# Substitutions in a nanobody against a helix-turn-helix regulator

The target is a helix-turn-helix transcriptional regulator from Gammaproteobacteria.

Target sequence: MSNLQQPTLAVDRIISRAEFRSLTGISRTTEWRLSQKGLLPDCVIIDNVNLGYRESSYGIWLDKNSFAA

Starting nanobody, numbered sequentially rather than by an antibody scheme: QVQLVESGGGLVQPGGSLRLSCAASGFTSSKYIYHGMGWFRQAPGQGLEAVAAITEYRDTTYYADSVKGRFTISRDNSKNTLYLQMNSLRAEDTAVYYCAARMLVLDEGDSIGDYWGQGTLVTVSS

Structure prediction before any mutation:
Amino acid sequence: MSNLQQPTLAVDRIISRAEFRSLTGISRTTEWRLSQKGLLPDCVIIDNVNLGYRESSYGIWLDKNSFAA
Amino acid sequence: QVQLVESGGGLVQPGGSLRLSCAASGFTSSKYIYHGMGWFRQAPGQGLEAVAAITEYRDTTYYADSVKGRFTISRDNSKNTLYLQMNSLRAEDTAVYYCAARMLVLDEGDSIGDYWGQGTLVTVSS
């Protein structure tokens, strides 16, 4: 009687900047321009390194400008 | 050049069904970040009413209360064609139906743009 199962950890994966550009089709220059205007999803910055975007933040960003009420 | 072209409208009896299609073209990812599509309608003498919408992220769908359970929005795997399946049609569904797309337009302004089709007439009448 010792079947302790560790629950599966839920992970909100990080979409790398390269993957983000592939998903959206934008260039590095366009990504930089949009970031300066605050027109991108929230990014994950650790030690002044931009690791990319949480998938949840990407989804929120896409949906906030949709037609859905 | 972004184009949205609706088709599938026509005359149908009450209780009948129609399927509307919207063919989207002219999107290049270097010029646009796509955010979603929807169907809107305008009945004679009325304002524009949102009917149904679908988001870019995970194809989440939304419906006006007046059409819930009767209409279904969907799109194909390429995301180039949007559909509206209309079942159990009623006289009050008579309207011109418009397809719309919303996106961030990647120009010097970097602003949200809405693009509209020409509309397709649906008449529900005996």

All structures and binding effects here come from computation, not experiment.

## 1. Positions 57 and 110

The first candidate changes Y to N at position 57 and D to Q at position 110. The pair is predicted to be very harmful, so the start remains the current lead.

In CDR2, Y57 hydrogen-bonds to target E55 and lies against target Y58, G59 and L62. In CDR3, D110 forms salt bridges with target R33 and K37. The candidate has no reliable pose; losing the ring, the charge or both could be responsible.

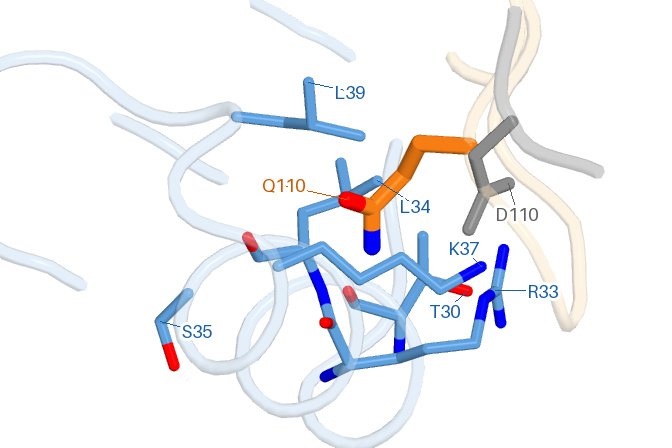
D to Q at position 110, overlaid on the earlier pose near target R33, L34 and K37, with the old side chain gray, the new orange and target residues blue. The close-ups each come from a single predicted structure, whose polar contacts are dashed; some don't hold up in repeat predictions, and the text doesn't count them.

## 2. Positions 108 and 109

Changing E to D at position 108 and G to H at position 109 is predicted to be neutral, and neither is kept. The backbone hydrogen bond from binder E108 to target K37 disappears, which suggests it is dispensable. Both new CDR3 residues only graze that lysine.

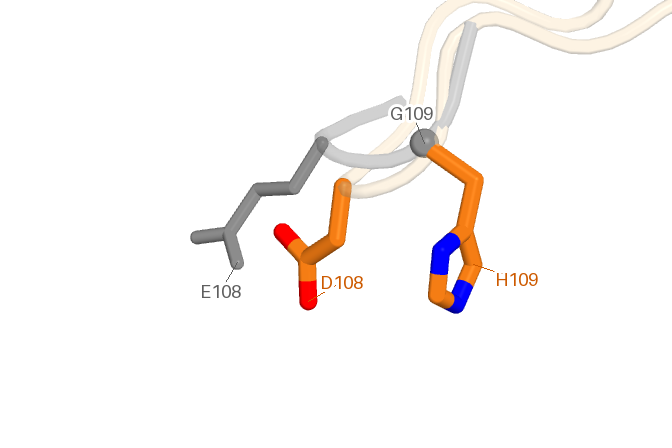
E to D at position 108 and G to H at position 109, with no target residue close enough to draw.

## 3. Positions 33 and 110

With I to W at position 33 and D to E at position 110, the modelled interaction gets much weaker, and the lead stands. In CDR1, I33 rests against target I26 and W61. Tryptophan may crowd this hydrophobic patch, or the longer glutamate may misplace the charge at 110, but no dependable pose emerges to settle it.

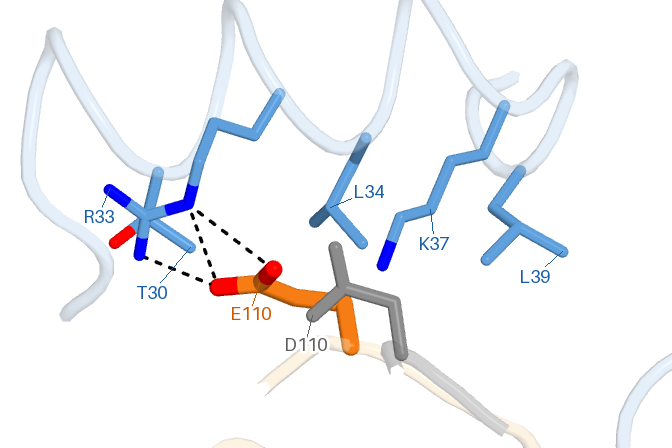
D to E at position 110, near target R33, L34 and K37.

## 4. Positions 36 and 62

This candidate combines G to R at position 36 with Y to W at position 62. It is predicted to be harmless but no better, and is set aside.

The pose shifts. Binder G36 only brushes target F67, whereas arginine packs against it, forms a salt bridge with target D63 and hydrogen-bonds to target S66. Binder W62 keeps the tyrosine's contact with target A68 and adds target N3. Packing lost elsewhere, including binder Y57 on target L62, may offset these gains.

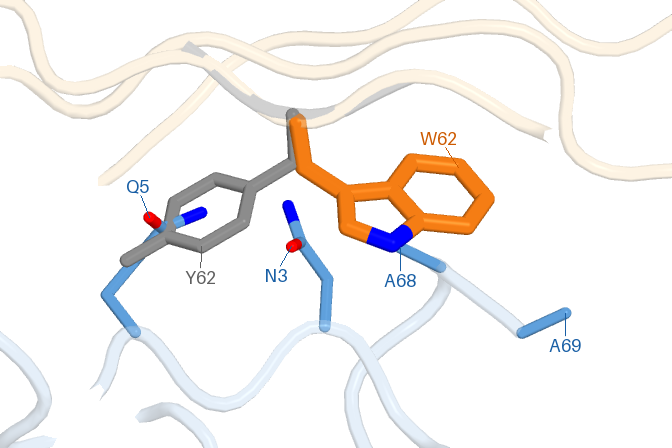
Y to W at position 62 near target N3 and A68, with the old binder overlaid on the new pose.

## 5. Position 109

G to D at position 109 is expected to make little difference, so the lead is unchanged. Like glycine, aspartate hardly reaches target K37. An opposite charge nearby does not guarantee a salt bridge.

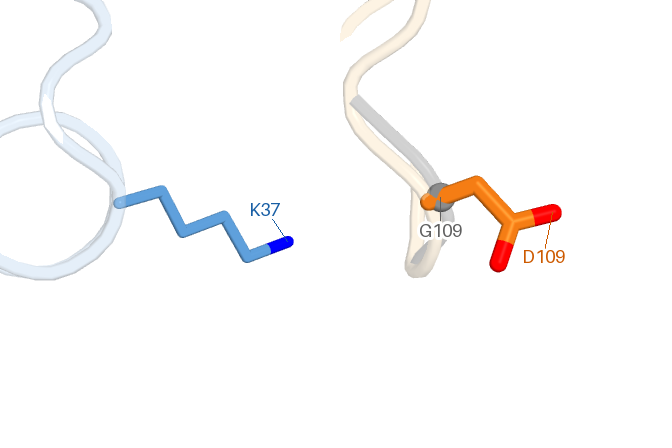
G to D at position 109, beside target K37.

## 6. Positions 102 and 107

Together, R to S at position 102 and D to Q at position 107 are expected to hurt, and both are dropped. In CDR3, R102 lies along target N65, S66 and F67 and hydrogen-bonds to the S66 backbone, while binder D107 only skims target R33. The new pose is uncertain, but losing the long arginine seems the likelier cause.

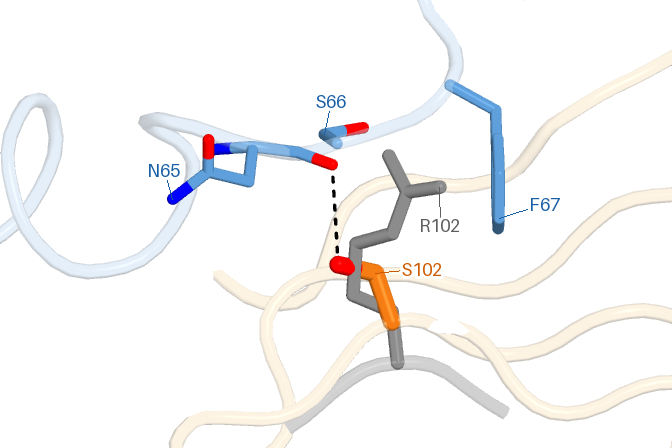
R to S at position 102, near target N65, S66 and F67.

## 7. Positions 35 and 37

With H to F at position 35 and M to Y at position 37, the modelled interaction gets stronger. This candidate becomes the current lead.

In CDR1, F35 gives up histidine's hydrogen bond to the target L62 backbone, but retains packing with target W61, L62 and N65 and adds S66. A nonpolar ring plausibly suits this largely hydrophobic surface. Position 37 stays at the fringe of target F67, though this candidate cannot separate the two substitutions.

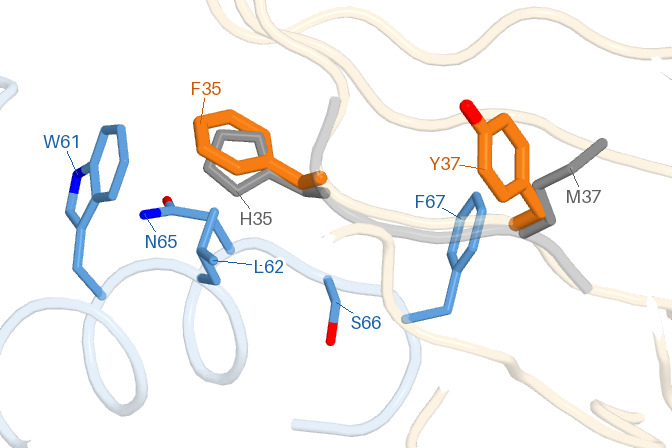
H to F at position 35 and M to Y at position 37, near target W61, L62 and F67.

## 8. Position 36

G to L at position 36 is predicted to be strongly deleterious, so glycine stays. Its faint contact with target F67 does not explain this, and leucine yields no trustworthy pose. Size alone seems insufficient too, since arginine is tolerated in candidate 4, albeit with polar contacts, different neighbours and a shifted pose.

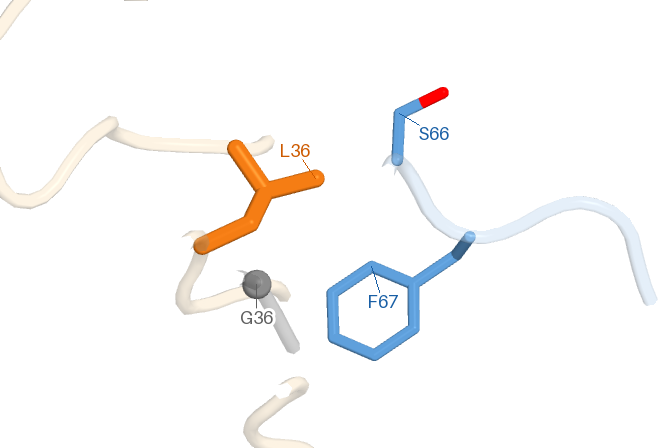
G to L at position 36, near target S66 and F67.

## 9. Positions 32 and 35

Changing Y to T at position 32 and F to Y at position 35 is predicted to be harmful, and the lead holds. Binder Y35 keeps phenylalanine's partners, while position 32 loses a marginal contact with target T24. The cost may be indirect, as binder I33 leaves target I26 and binder A53 leaves target A68.

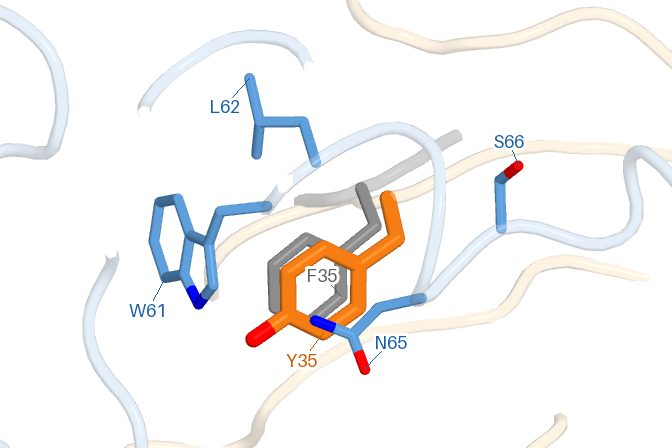
F to Y at position 35, near target W61, L62, N65 and S66.

## 10. Positions 34 and 102

Y to G at position 34 and R to F at position 102 are together expected to hurt badly, and are discarded. Binder Y34 scarcely meets target L62, but glycine could loosen CDR1. Phenylalanine cannot reproduce arginine's side-chain hydrogen bonding near target S66. Without a reliable pose, both explanations remain tentative.

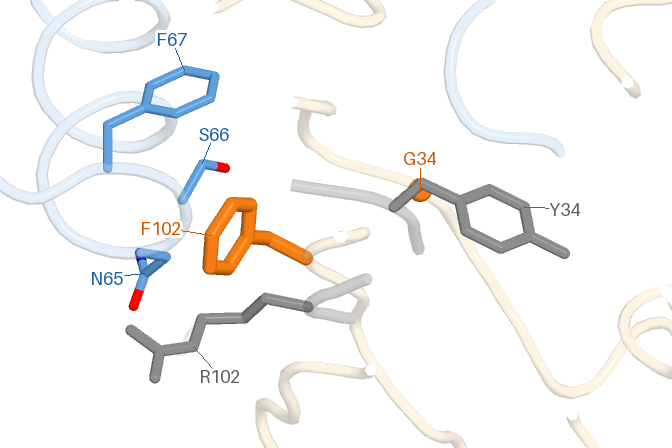
R to F at position 102 and Y to G at position 34, with target N65, S66 and F67.

## 11. Positions 31 and 58

With K to R at position 31 and R to G at position 58, the modelled interaction stays about the same, and neither is adopted. Position 31 has no stable target contact either way. Binder R58's salt bridge to target E55 is lost, so it appears optional.

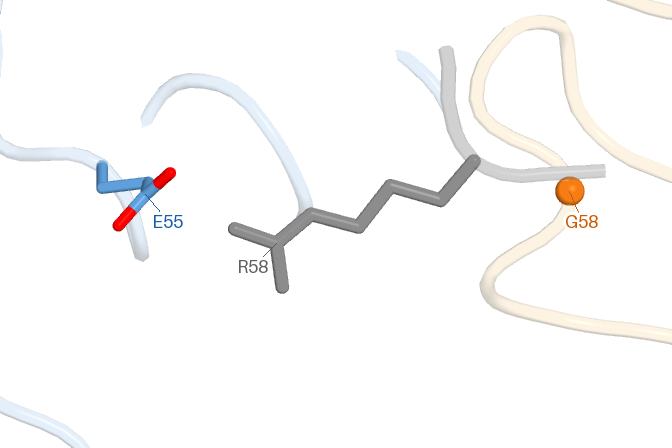
R to G at position 58, near target E55.

## 12. Positions 37 and 109

This candidate pairs Y to M at position 37 with G to Y at position 109. It is predicted to be beneficial and becomes the current lead.

Before and after, these positions only graze target F67 and K37, respectively. Elsewhere, binder Y57 regains packing with target E55, while binder I112 loses target N65. The contacts do not clearly explain the gain, and neither substitution can be credited alone.

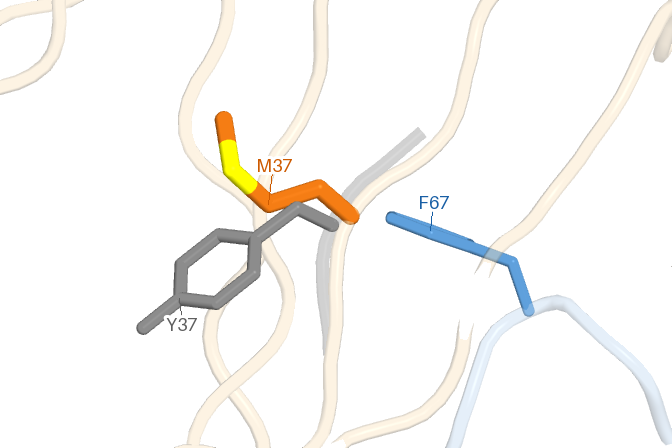
Y to M at position 37, near target F67.

## 13. Position 110

D to K at position 110 is predicted to be very harmful, and aspartate is retained. It pairs with target R33 and K37 and rests against target L34, whereas lysine gives no settled pose and would presumably be repelled. Candidates with glutamine or glutamate here also fare badly, so both charge and reach may matter, although each carries a second substitution.

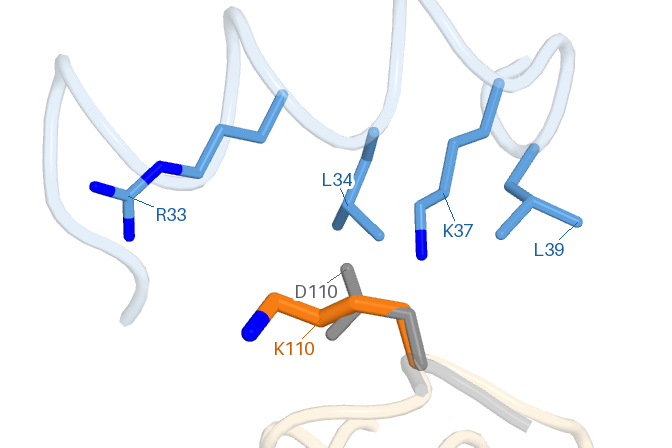
D to K at position 110, near target R33, L34 and K37.

## 14. Positions 62 and 102

After Y to F at position 62 and R to F at position 102, the modelled interaction gets far weaker, so neither is kept. In the lead, Y62 touches target A68, and R102 spans target N65 to F67. The candidate cannot be placed reliably. Suspicion falls on position 102, since position 62 loses only a hydroxyl and tolerates tryptophan in candidate 4.

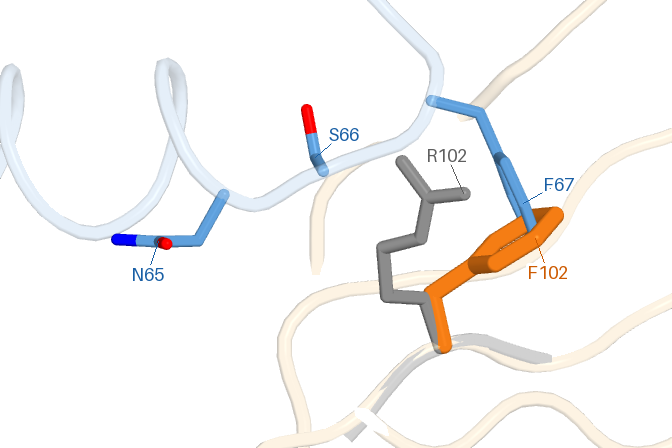
R to F at position 102, overlaid on the earlier pose near target N65, S66 and F67.

## 15. Position 114

D to S at position 114 is predicted to be neutral and is not carried forward. Both side chains sit against target F67, which suggests that this CDR3 contact needs no negative charge.

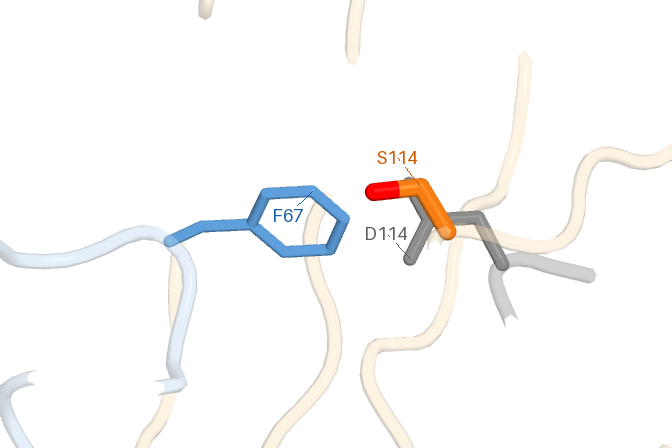
D to S at position 114, beside target F67.

## 16. Position 106

L to I at position 106 is expected neither to help nor to hurt, and leucine stays. Packing moves from target L34 to target T30, one helical turn away, apparently an even trade between similar hydrophobic side chains.

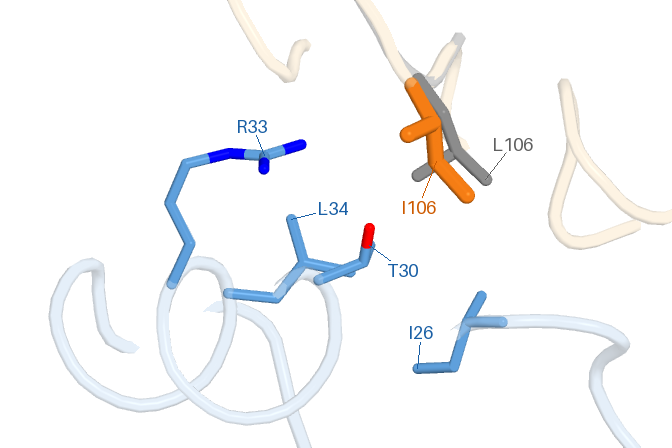
L to I at position 106, near target T30 and L34.

## 17. Positions 57 and 102

Combining Y to F at position 57 with R to I at position 102 is predicted to be strongly deleterious, and the lead stands. Phenylalanine lacks the hydroxyl that can bond to target E55, and isoleucine lacks arginine's reach along target N65 to F67. Either loss could matter, and the pose is too uncertain to tell.

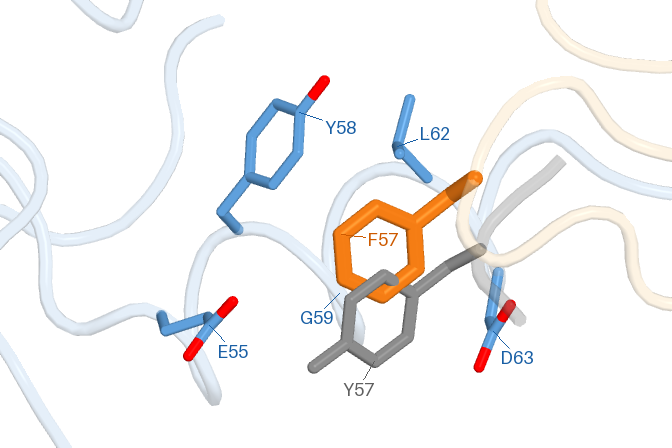
Y to F at position 57, near target E55, Y58, G59 and L62.

## 18. Position 56

E to S at position 56 is expected to help, and this candidate becomes the current lead. Glutamate barely reaches target L62, whereas serine packs against it. A small, uncharged CDR2 residue may fit better beside this leucine, on a helix that also carries the acidic target residues E55 and D63.

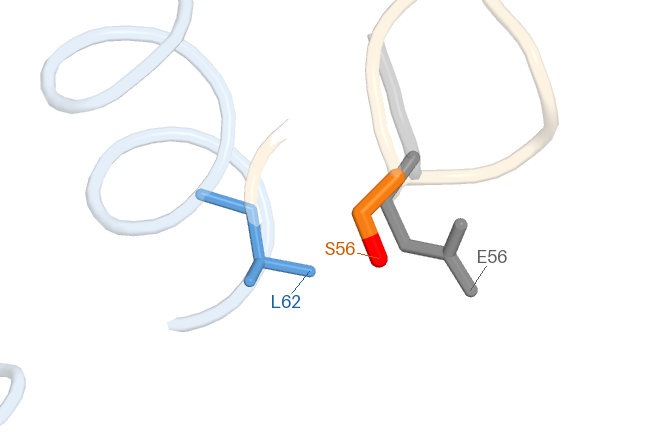
E to S at position 56, beside target L62.

## 19. Positions 37 and 55

M to H at position 37 with T to S at position 55 is predicted to be neutral, leaving the lead in place. Position 37 still only brushes target F67. Binder S55 keeps threonine's hydrogen bond to target D63 but loses its packing with target D63 and S66. New contacts elsewhere, such as binder Y57 with target D63, may compensate.

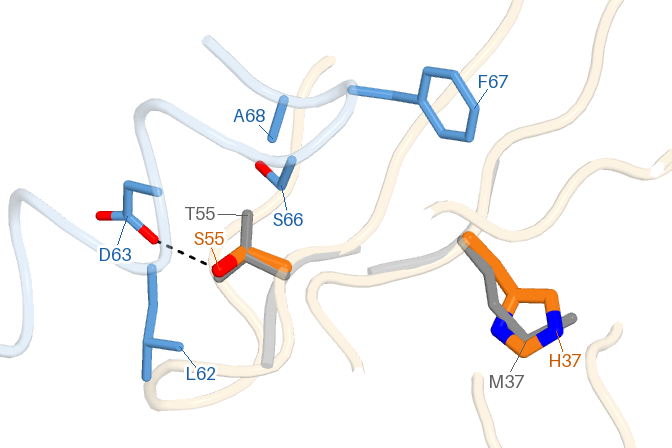
T to S at position 55 and M to H at position 37, near target D63, S66 and F67.

## The resulting design

Candidate 18 is the best overall, with predicted binding far better than the start. It carries H to F at position 35, E to S at position 56 and G to Y at position 109.

Final sequence: QVQLVESGGGLVQPGGSLRLSCAASGFTSSKYIYFGMGWFRQAPGQGLEAVAAITSYRDTTYYADSVKGRFTISRDNSKNTLYLQMNSLRAEDTAVYYCAARMLVLDEYDSIGDYWGQGTLVTVSS

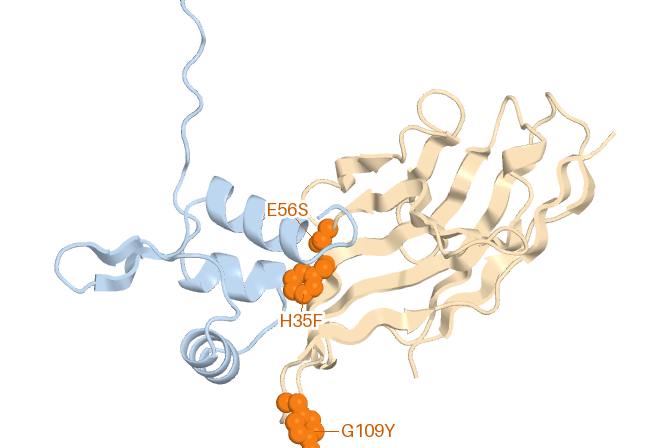
The final complex, with the target pale blue, the binder pale orange and side chains that differ from the start as orange spheres.

## What this target wants

The predictions favor aspartate at binder position 110, facing target R33 and K37. They also favor arginine at 102, along target S66 and F67, although that evidence comes only from paired substitutions. The target's hydrophobic I26, W61 and L62 appear to suit nonpolar I33 and F35, with a small, neutral S56 alongside. Binder Y57 and T55 supply hydroxyls for target E55 and D63, while binder L104 and L106 cover target L34. Binder F40, A53 and A100 gather around target F67.

Binder positions 37, 58, 108, 109 and 114 appear permissive. The models argue against a positive charge at 110 and leucine at 36, and, less directly, against replacing R102 or Y57 or enlarging I33.